# Designing a minibinder against an FeS cluster biogenesis domain-containing protein

The binder covers a patch of strands on the target, flanked by a helix and several loops, where small hydrophobic side chains lie among acidic and basic ones. The target is an FeS cluster biogenesis domain-containing protein from Dehalococcoidia bacterium DG_22, and the sequence shown may be just one domain of it. Every structure and binding outcome here is computed, not measured.

Target sequence: MVTVTDRATQELRNMLAEASPEEGQTLRLVARAEGGFAVGLDQVRGDDKVVEAGGERVLVIASGLAETLEGAVIDVQETETGPKLTIS

Starting minibinder, 81 residues: NLKKELKKLLKKLSKSDRRQLERQFDKGWKLVEKDPELAEKFLDAFIEVVEVILENKDEVPRFVFKFRFGDIKIKISIKKQ

Computed backbone of the complex, before any changes:
């Protein structure tokens, strides 16, 4: 199970609202080749792990990635260039 | 040197992706160009954006990035087709 902190939930909501998603889109977690993560906008796909906050979808994670992240916590850290998602 | 690195990376993108990113680079650059410290941080951030896109060409139809440079907020979005 992937856990999302309250701080991260709020940042994900902000990012989604600011991204002007098309109908049915939400944020998708993308693993980087060198480590770390990025987010994109995508439709929910069949086997996605769906993360909700306050009854709204805020993040989807492909099933394969979700399996590698079993037990992980998604949080957010303030950096010199703004808030960044962290996964530990 | 950072501008040279960025130009090299941008050439690796599709024509469509490059045009989108160059437009968004120009918008952001105008906000930071007069402050050398912010300009350097913006260049570093933009290089990372291009690297993420190059690494993950087909993962999502659209990438989104958000940065803050002091009081200046910059959002970058690129739509893959």
């Amino acid at each position: 199970m992937v856990t999302v902190t309250d701080r991260a939930t709020q940042e994900l909501r902000n990012m989604l609202a600011e991204a002007s998603p098309e109908e049915g889109q939400t944020l998708r977690l993308v693993a980087r080749a060198e480590g770390g993560f990025a987010v994109g906008l995508d439709q929910v796909r069949g086997d996605d792990k769906v993360v909700e906050a306050g009854g709204e979808r805020v993040l989807v994670i492909a099933s394969g990635l979700a399996e590698t992240l079993e037990g992980a916590v998604i949080d957010v850290q303030e950096t010199e260039t703004g808030p960044k998602l962290t996964i530990s | 040197n950072l501008k040279k690195e960025l130009k090299k990376l941008l050439k690796k993108l599709s024509k469509s992706d490059r045009r989108q990113l160059e437009r968004q680079f120009d918008k952001g650059w105008k906000l930071v160009e007069k402050d050398p410290e912010l300009a350097e941080k913006f260049l570093d951030a933009f290089i990372e954006v291009v690297e993420v896109i190059l690494e993950n060409k087909d993962e999502v139809p659209r990438f989104v990035f958000k940065f803050r440079f002091g009081d200046i907020k910059i959002k970058i979005s690129i739509k893959k087709q």

The binder meets the target mainly through helix 3, the following loop and strand 1. Each candidate is built on and compared with the baseline, the best design up to that point. Substitutions are always in the binder.

## R68E

Arg68, on strand 1, forms a salt bridge with target Glu78, shares a backbone hydrogen bond with target Thr81 and rests against Gly82. Reversing its charge leaves predicted affinity about the same, so the baseline stays. Glu68 loses the salt bridge but keeps the other contacts, suggesting that the backbone matters more here than the charge.

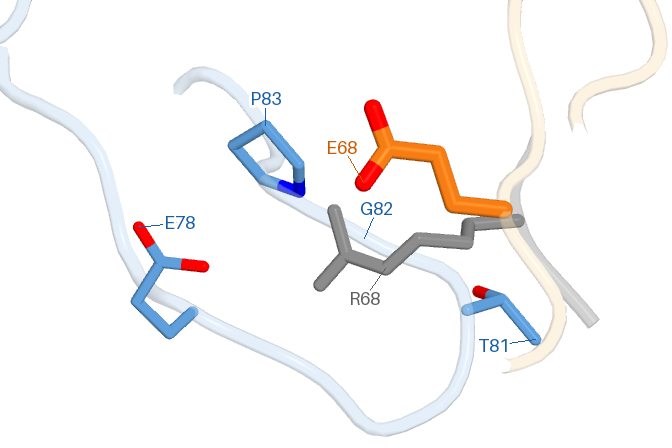
R68E near target Glu78, Thr81, Gly82 and Pro83, with the old side chain gray, the new one orange and target residues blue. In every panel, a dashed line is a polar contact in that particular model; the text counts only contacts that most of the models share.

## F67Y

Phe67, also on strand 1, only grazes target Thr81. With tyrosine here, the candidate scores above the baseline and replaces it. Tyr67 lies against target Lys84, and the added hydroxyl may suit the polar surroundings. That contact comes and goes in later models, so the explanation is tentative.

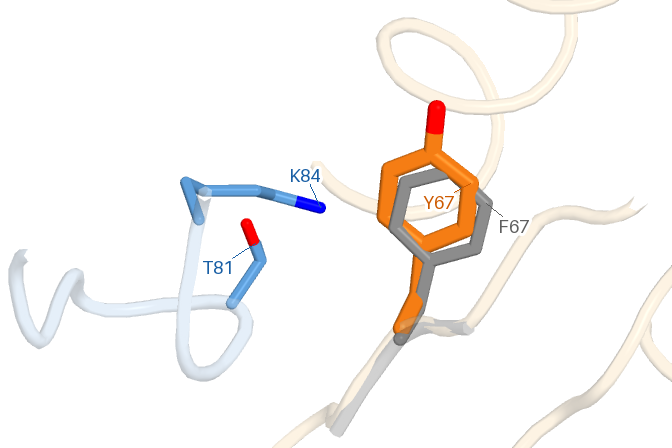
F67Y beside target Thr81 and Lys84.

## E51K/E55S

Glu51 and Glu55, on helix 3, both form salt bridges with target Arg32. Changing them to lysine and serine lowers predicted affinity, and the pair is dropped. Lys51 finds no stable partner, while Ser55 just brushes target Ala33. Removing negative charge around Arg32 is the likely cost, though the two effects cannot be separated.

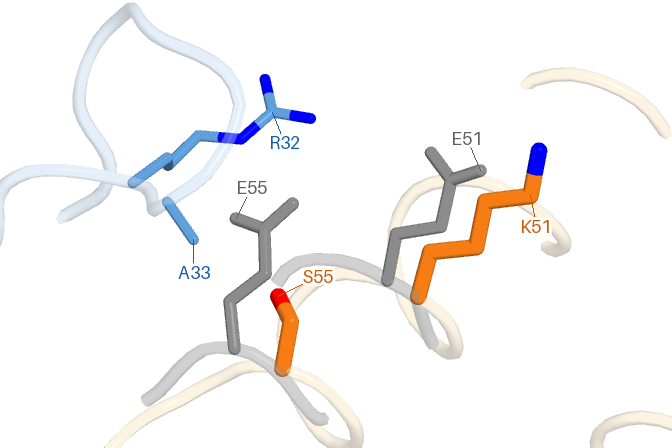
E51K/E55S with target Arg32 and Ala33.

## K41L/E51D

On helix 3, Lys41 pairs with target Glu80, and Glu51 with target Arg32. This candidate is expected to be a stronger binder and becomes the baseline. The new Leu41 packs against target Glu80 and Thr81, while the shorter Asp51 hardly reaches Arg32. Nonpolar packing may be worth more than an exposed salt bridge, but neither substitution is tested alone.

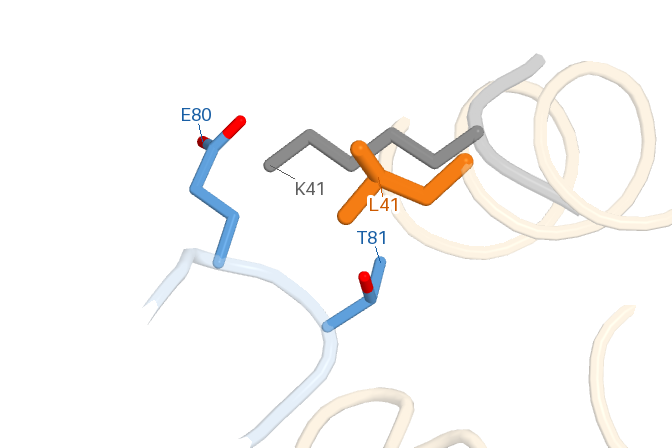
K41L next to target Glu80 and Thr81.

## Y67P/R68K

In this baseline, Tyr67 lightly touches target Thr81, and Arg68 holds its contacts with target Glu78, Thr81 and Gly82. The proline and lysine version scores far below the baseline and is discarded. No reliable bound arrangement emerges. Proline is the likelier cause, since it lacks a backbone NH and distorts strands, whereas position 68 has already tolerated a charge reversal.

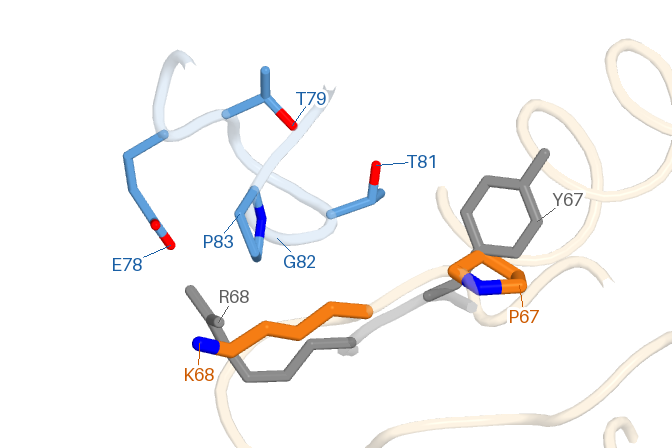
Y67P/R68K laid onto the earlier design's pose, with target Glu78 through Pro83.

## E48L

Glu48, on helix 3, forms salt bridges with target Arg32 and Lys84. Predicted affinity is much lower with leucine, so Glu48 stays. The binder can no longer be placed with confidence. This single substitution points to the carboxylate as an anchor, since leucine offers the basic partners neither charge nor hydrogen bonds.

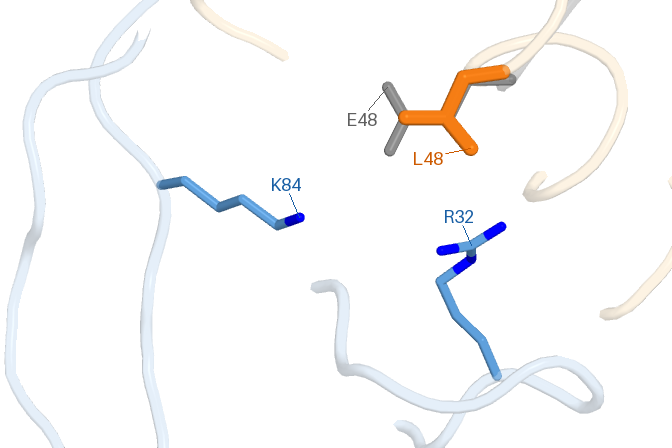
E48L with target Arg32 and Lys84.

## V64I/K66S

On strand 1, Val64 makes a backbone hydrogen bond with target Val39 and packs against target Val39 and Leu41. Lys66 pairs with Glu11 and Glu18 on the target's helix. The candidate scores level with the baseline and is not kept.

Ile64 retains the backbone bond and packs against target Met15, Ala19 and Val39. Ser66 has no lasting contact, but binder Lys73 picks up target Glu18. Gains and losses may cancel.

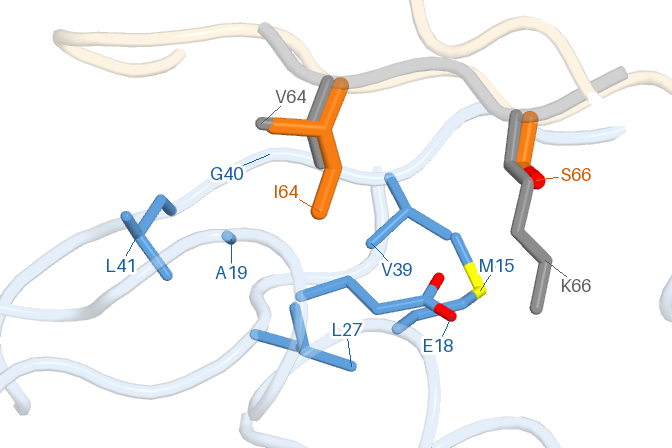
V64I/K66S among target Met15, Glu18, Ala19, Leu27 and Val39 through Leu41.

## K66F/R68Q

These substitutions replace the partner of target Glu11 and Glu18 (Lys66) and that of target Glu78 (Arg68). Predicted affinity is essentially unchanged, and the baseline stands. Phe66 lies on target Met15, Glu18 and Ala19, with a backbone hydrogen bond to Lys84, while Gln68 keeps the backbone bond to target Thr81. The salt bridges appear replaceable, perhaps because the ring supplies packing instead.

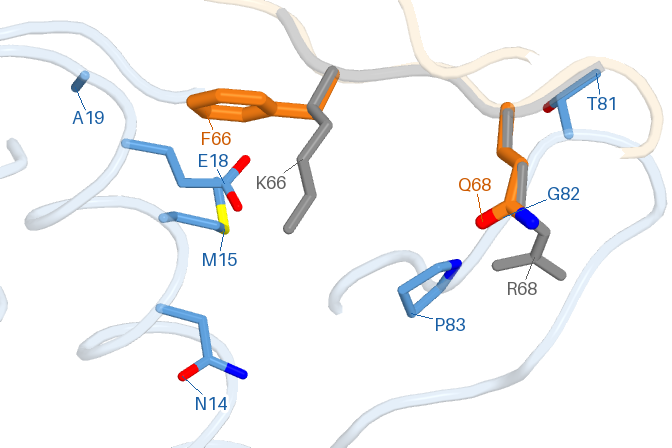
K66F/R68Q with target Asn14, Met15, Glu18, Ala19 and Thr81 through Pro83.

## E55F/F69L

Glu55 pairs with target Arg32, packs against target Ala33 and hydrogen-bonds to that alanine's backbone. Phe69, on strand 1, rests on target Thr81. The result is expected to be a much weaker binder and is set aside.

Leu69 still touches Thr81. Phe55 packs against target Ala31, Arg32 and Ala33 but cannot reproduce the polar bonds. Binder Val64 also loses its backbone bond to target Val39, so the disturbance may extend to the strand pairing.

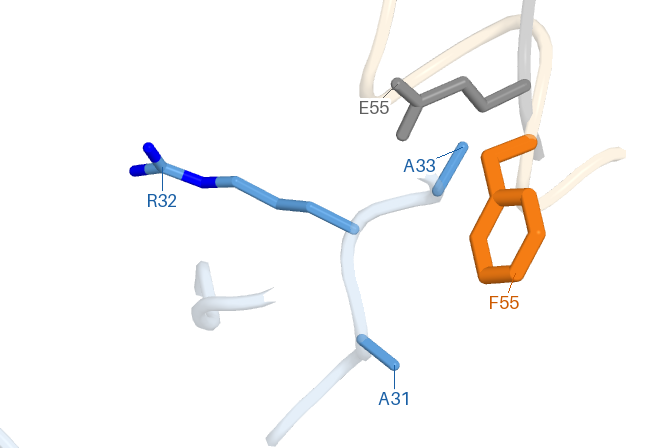
E55F against target Ala31, Arg32 and Ala33.

## E59W/V60W

In the binder's loop, Glu59 touches target Val30 and makes a backbone hydrogen bond to Arg45, while Val60 sits against target Arg28 and Gly40. The double tryptophan candidate scores far below the baseline and is not carried forward. Its position on the target is uncertain. The large rings probably do not fit where the loop lies close to the target's strands.

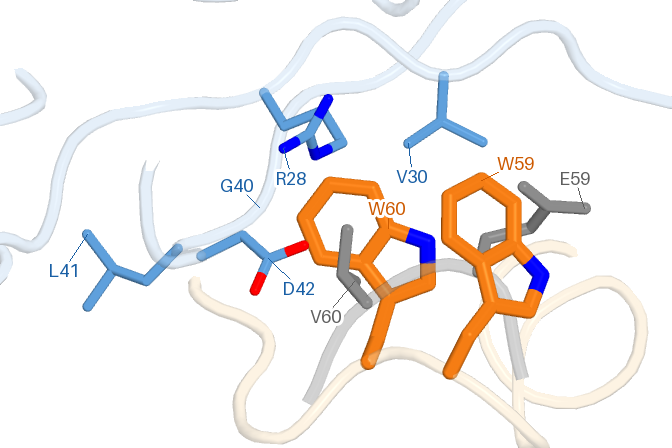
E59W/V60W with target Arg28, Val30, Gly40, Leu41 and Asp42.

## E59L/K66M

Here hydrophobic residues replace Glu59, which contacts target Val30 and Arg45, and Lys66, which pairs with target Glu11 and Glu18. Predicted affinity is lower, leaving the baseline in place.

Leu59 keeps the Arg45 bond but leaves Val30, and Met66 packs against target Met15 and Glu18. Binder Val60, Phe63 and Val64 each lose contact or bonding with the target's strands. Since other replacements of Lys66 are tolerated, suspicion falls on Leu59, though it is not isolated.

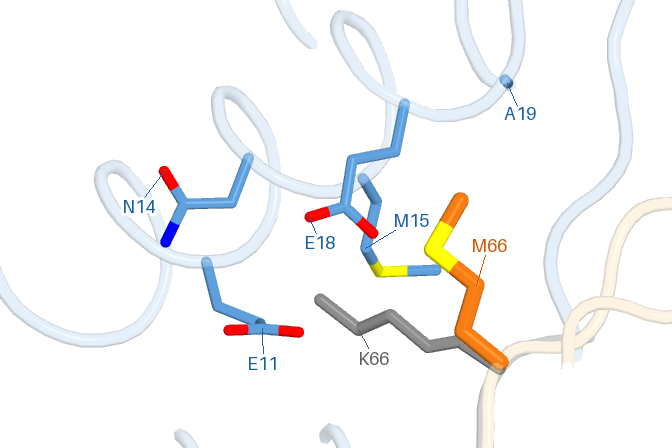
K66M near target Glu11, Asn14, Met15, Glu18 and Ala19.

## F63N/K66A

Phe63, on strand 1, covers target Val30, and Lys66 reaches target Glu11 and Glu18. With asparagine and alanine in their places, the candidate is expected to be a far weaker binder and is dropped. The prediction yields no dependable complex. A small residue at 66 has been tolerated before, so losing the hydrophobic cover on Val30 is the more plausible cause.

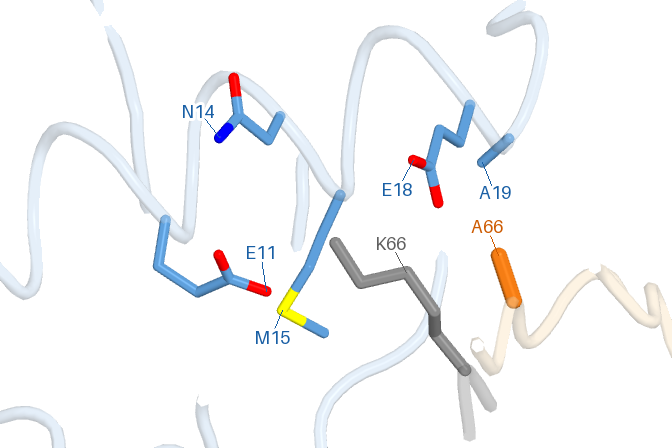
K66A with target Glu11, Asn14, Met15, Glu18 and Ala19.

## E48R/Y67F

Glu48 pairs with target Arg32 and Lys84, while Tyr67 skims target Thr81. This combination scores far below the baseline, and both original residues stay. Again the binder has no trustworthy placement. Arg48 would bring positive charge up against positive partners, which probably outweighs the return to the starting phenylalanine at 67.

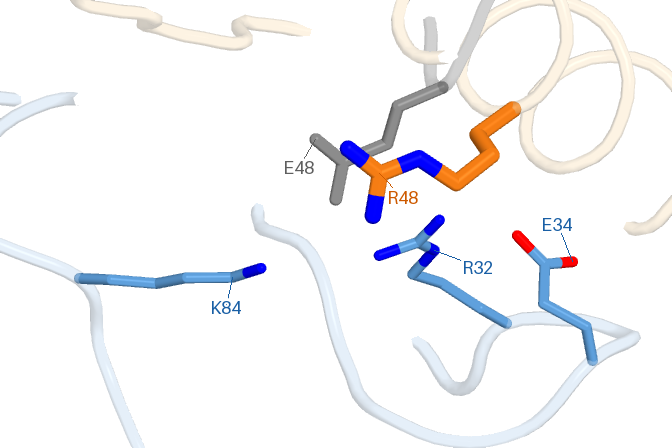
E48R with target Arg32, Glu34 and Lys84.

## V64L/K75F

Val64 contacts target Val39 and Leu41, and Lys75, on strand 2, hydrogen-bonds to the backbone of target Glu18. Predicted affinity is higher with leucine and phenylalanine, making this the new baseline.

Leu64 preserves the backbone bond to Val39 and packs against target Ala19, Gly40 and Leu41. Phe75 settles on target Glu18 and Ala19. Although some packing is lost elsewhere, together they seem to cover the junction of the target's helix and strand better. Their separate shares are unknown.

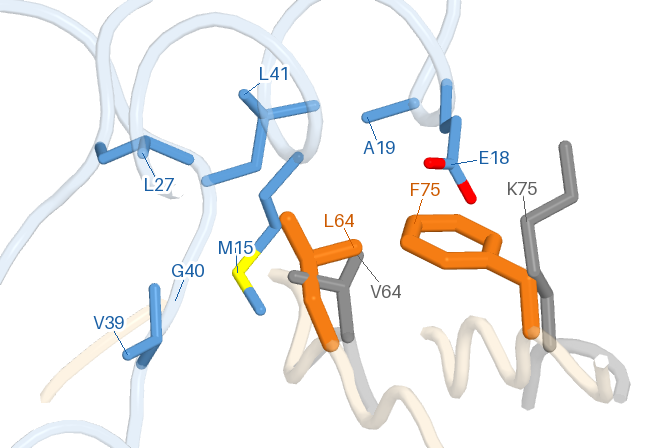
V64L/K75F among target Met15, Glu18, Ala19, Leu27 and Val39 through Leu41.

## D51E/K66S

Asp51 is only just in contact with target Arg32. Lys66 pairs with target Glu11 and Glu18, packs against Glu18 and makes a backbone hydrogen bond to Lys84. The candidate scores about even with the baseline, which is retained. Glu51 restores a salt bridge to Arg32, while Ser66 trades the lysine's contacts for packing on target Met15. Either the effects offset each other or both are small.

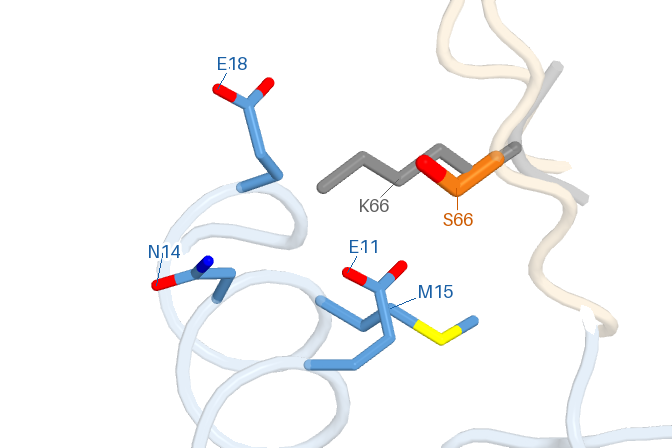
K66S near target Glu11, Asn14, Met15 and Glu18.

## E55W

Glu55 packs against target Arg32 and Ala33, with a salt bridge to the first and a hydrogen bond to the backbone of the second. Tryptophan here gives a lower predicted affinity and is not adopted. Of those contacts, Trp55 keeps only the packing on Ala33. As a lone substitution, it is the clearest evidence that this site prefers a carboxylate to bulk.

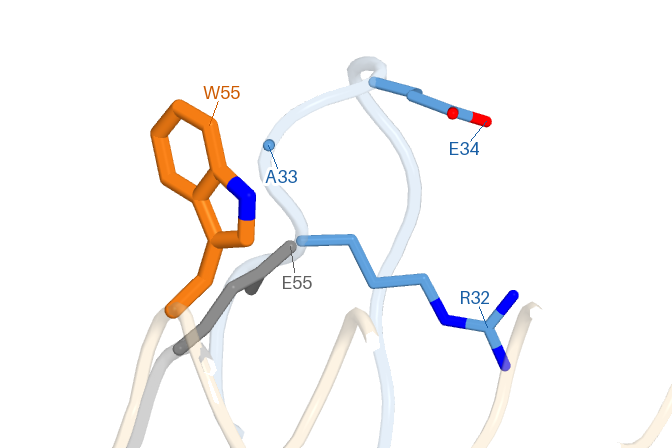
E55W beside target Arg32, Ala33 and Glu34.

## E48Q/E55L

Glu48 and Glu55 both form salt bridges with target Arg32, and Glu55 also contacts target Ala33. The neutral pair is expected to make a much weaker binder, so the baseline holds. Gln48 still hydrogen-bonds to Arg32, and Leu55 touches Ala33, but no salt bridge remains at either position. A neutral hydrogen bond apparently cannot make up for the lost charges.

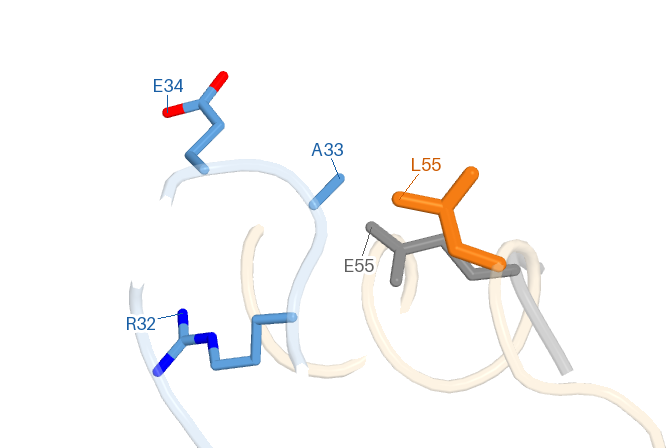
E55L beside target Arg32, Ala33 and Glu34.

## The resulting design

The best design overall is K41L/E51D/V64L/F67Y/K75F. It scores far above the starting minibinder, and its interface is predicted with confidence.

Final sequence: NLKKELKKLLKKLSKSDRRQLERQFDKGWKLVEKDPELAELFLDAFIEVVDVILENKDEVPRFLFKYRFGDIKIFISIKKQ

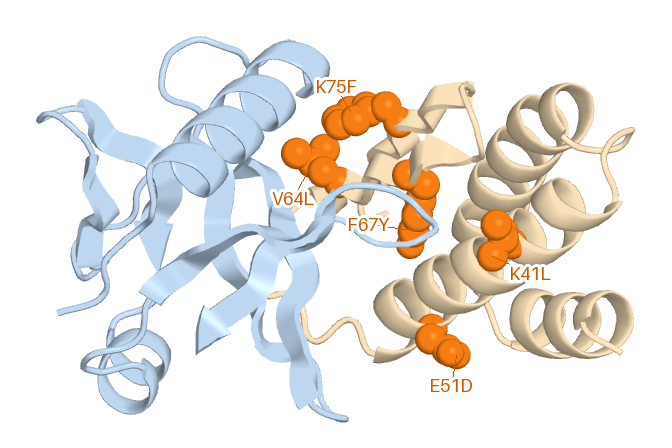
The whole final complex, with the target pale blue, the binder pale orange and side chains that differ from the start as orange spheres.

## What this target wants from a binder

The predictions favor glutamates at binder positions 48 and 55, facing target Arg32. Every candidate that replaces either one scores lower, and single substitutions confirm the preference at both. Nearby position 51 seems able to use either acidic residue.

They also favor an intact strand 1, with backbone bonds from binder Arg62, Leu64 and Arg68 to target Leu41, Val39 and Thr81. Tyrosine is preferred to phenylalanine at 67. The side chains at 66 and 68 are comparatively permissive despite their salt bridges.

Hydrophobic packing is favored in specific places, though the evidence comes from paired substitutions: binder Val60 and Phe63 over target Val30, binder Leu64 and Phe75 around target Ala19, and binder Leu41 against target Glu80 and Thr81.

On the same computed evidence, avoid neutral or positive replacements at 48, uncharged ones at 55, paired bulky rings at loop positions 59 and 60, and probably a small polar residue at 63 or proline at 67.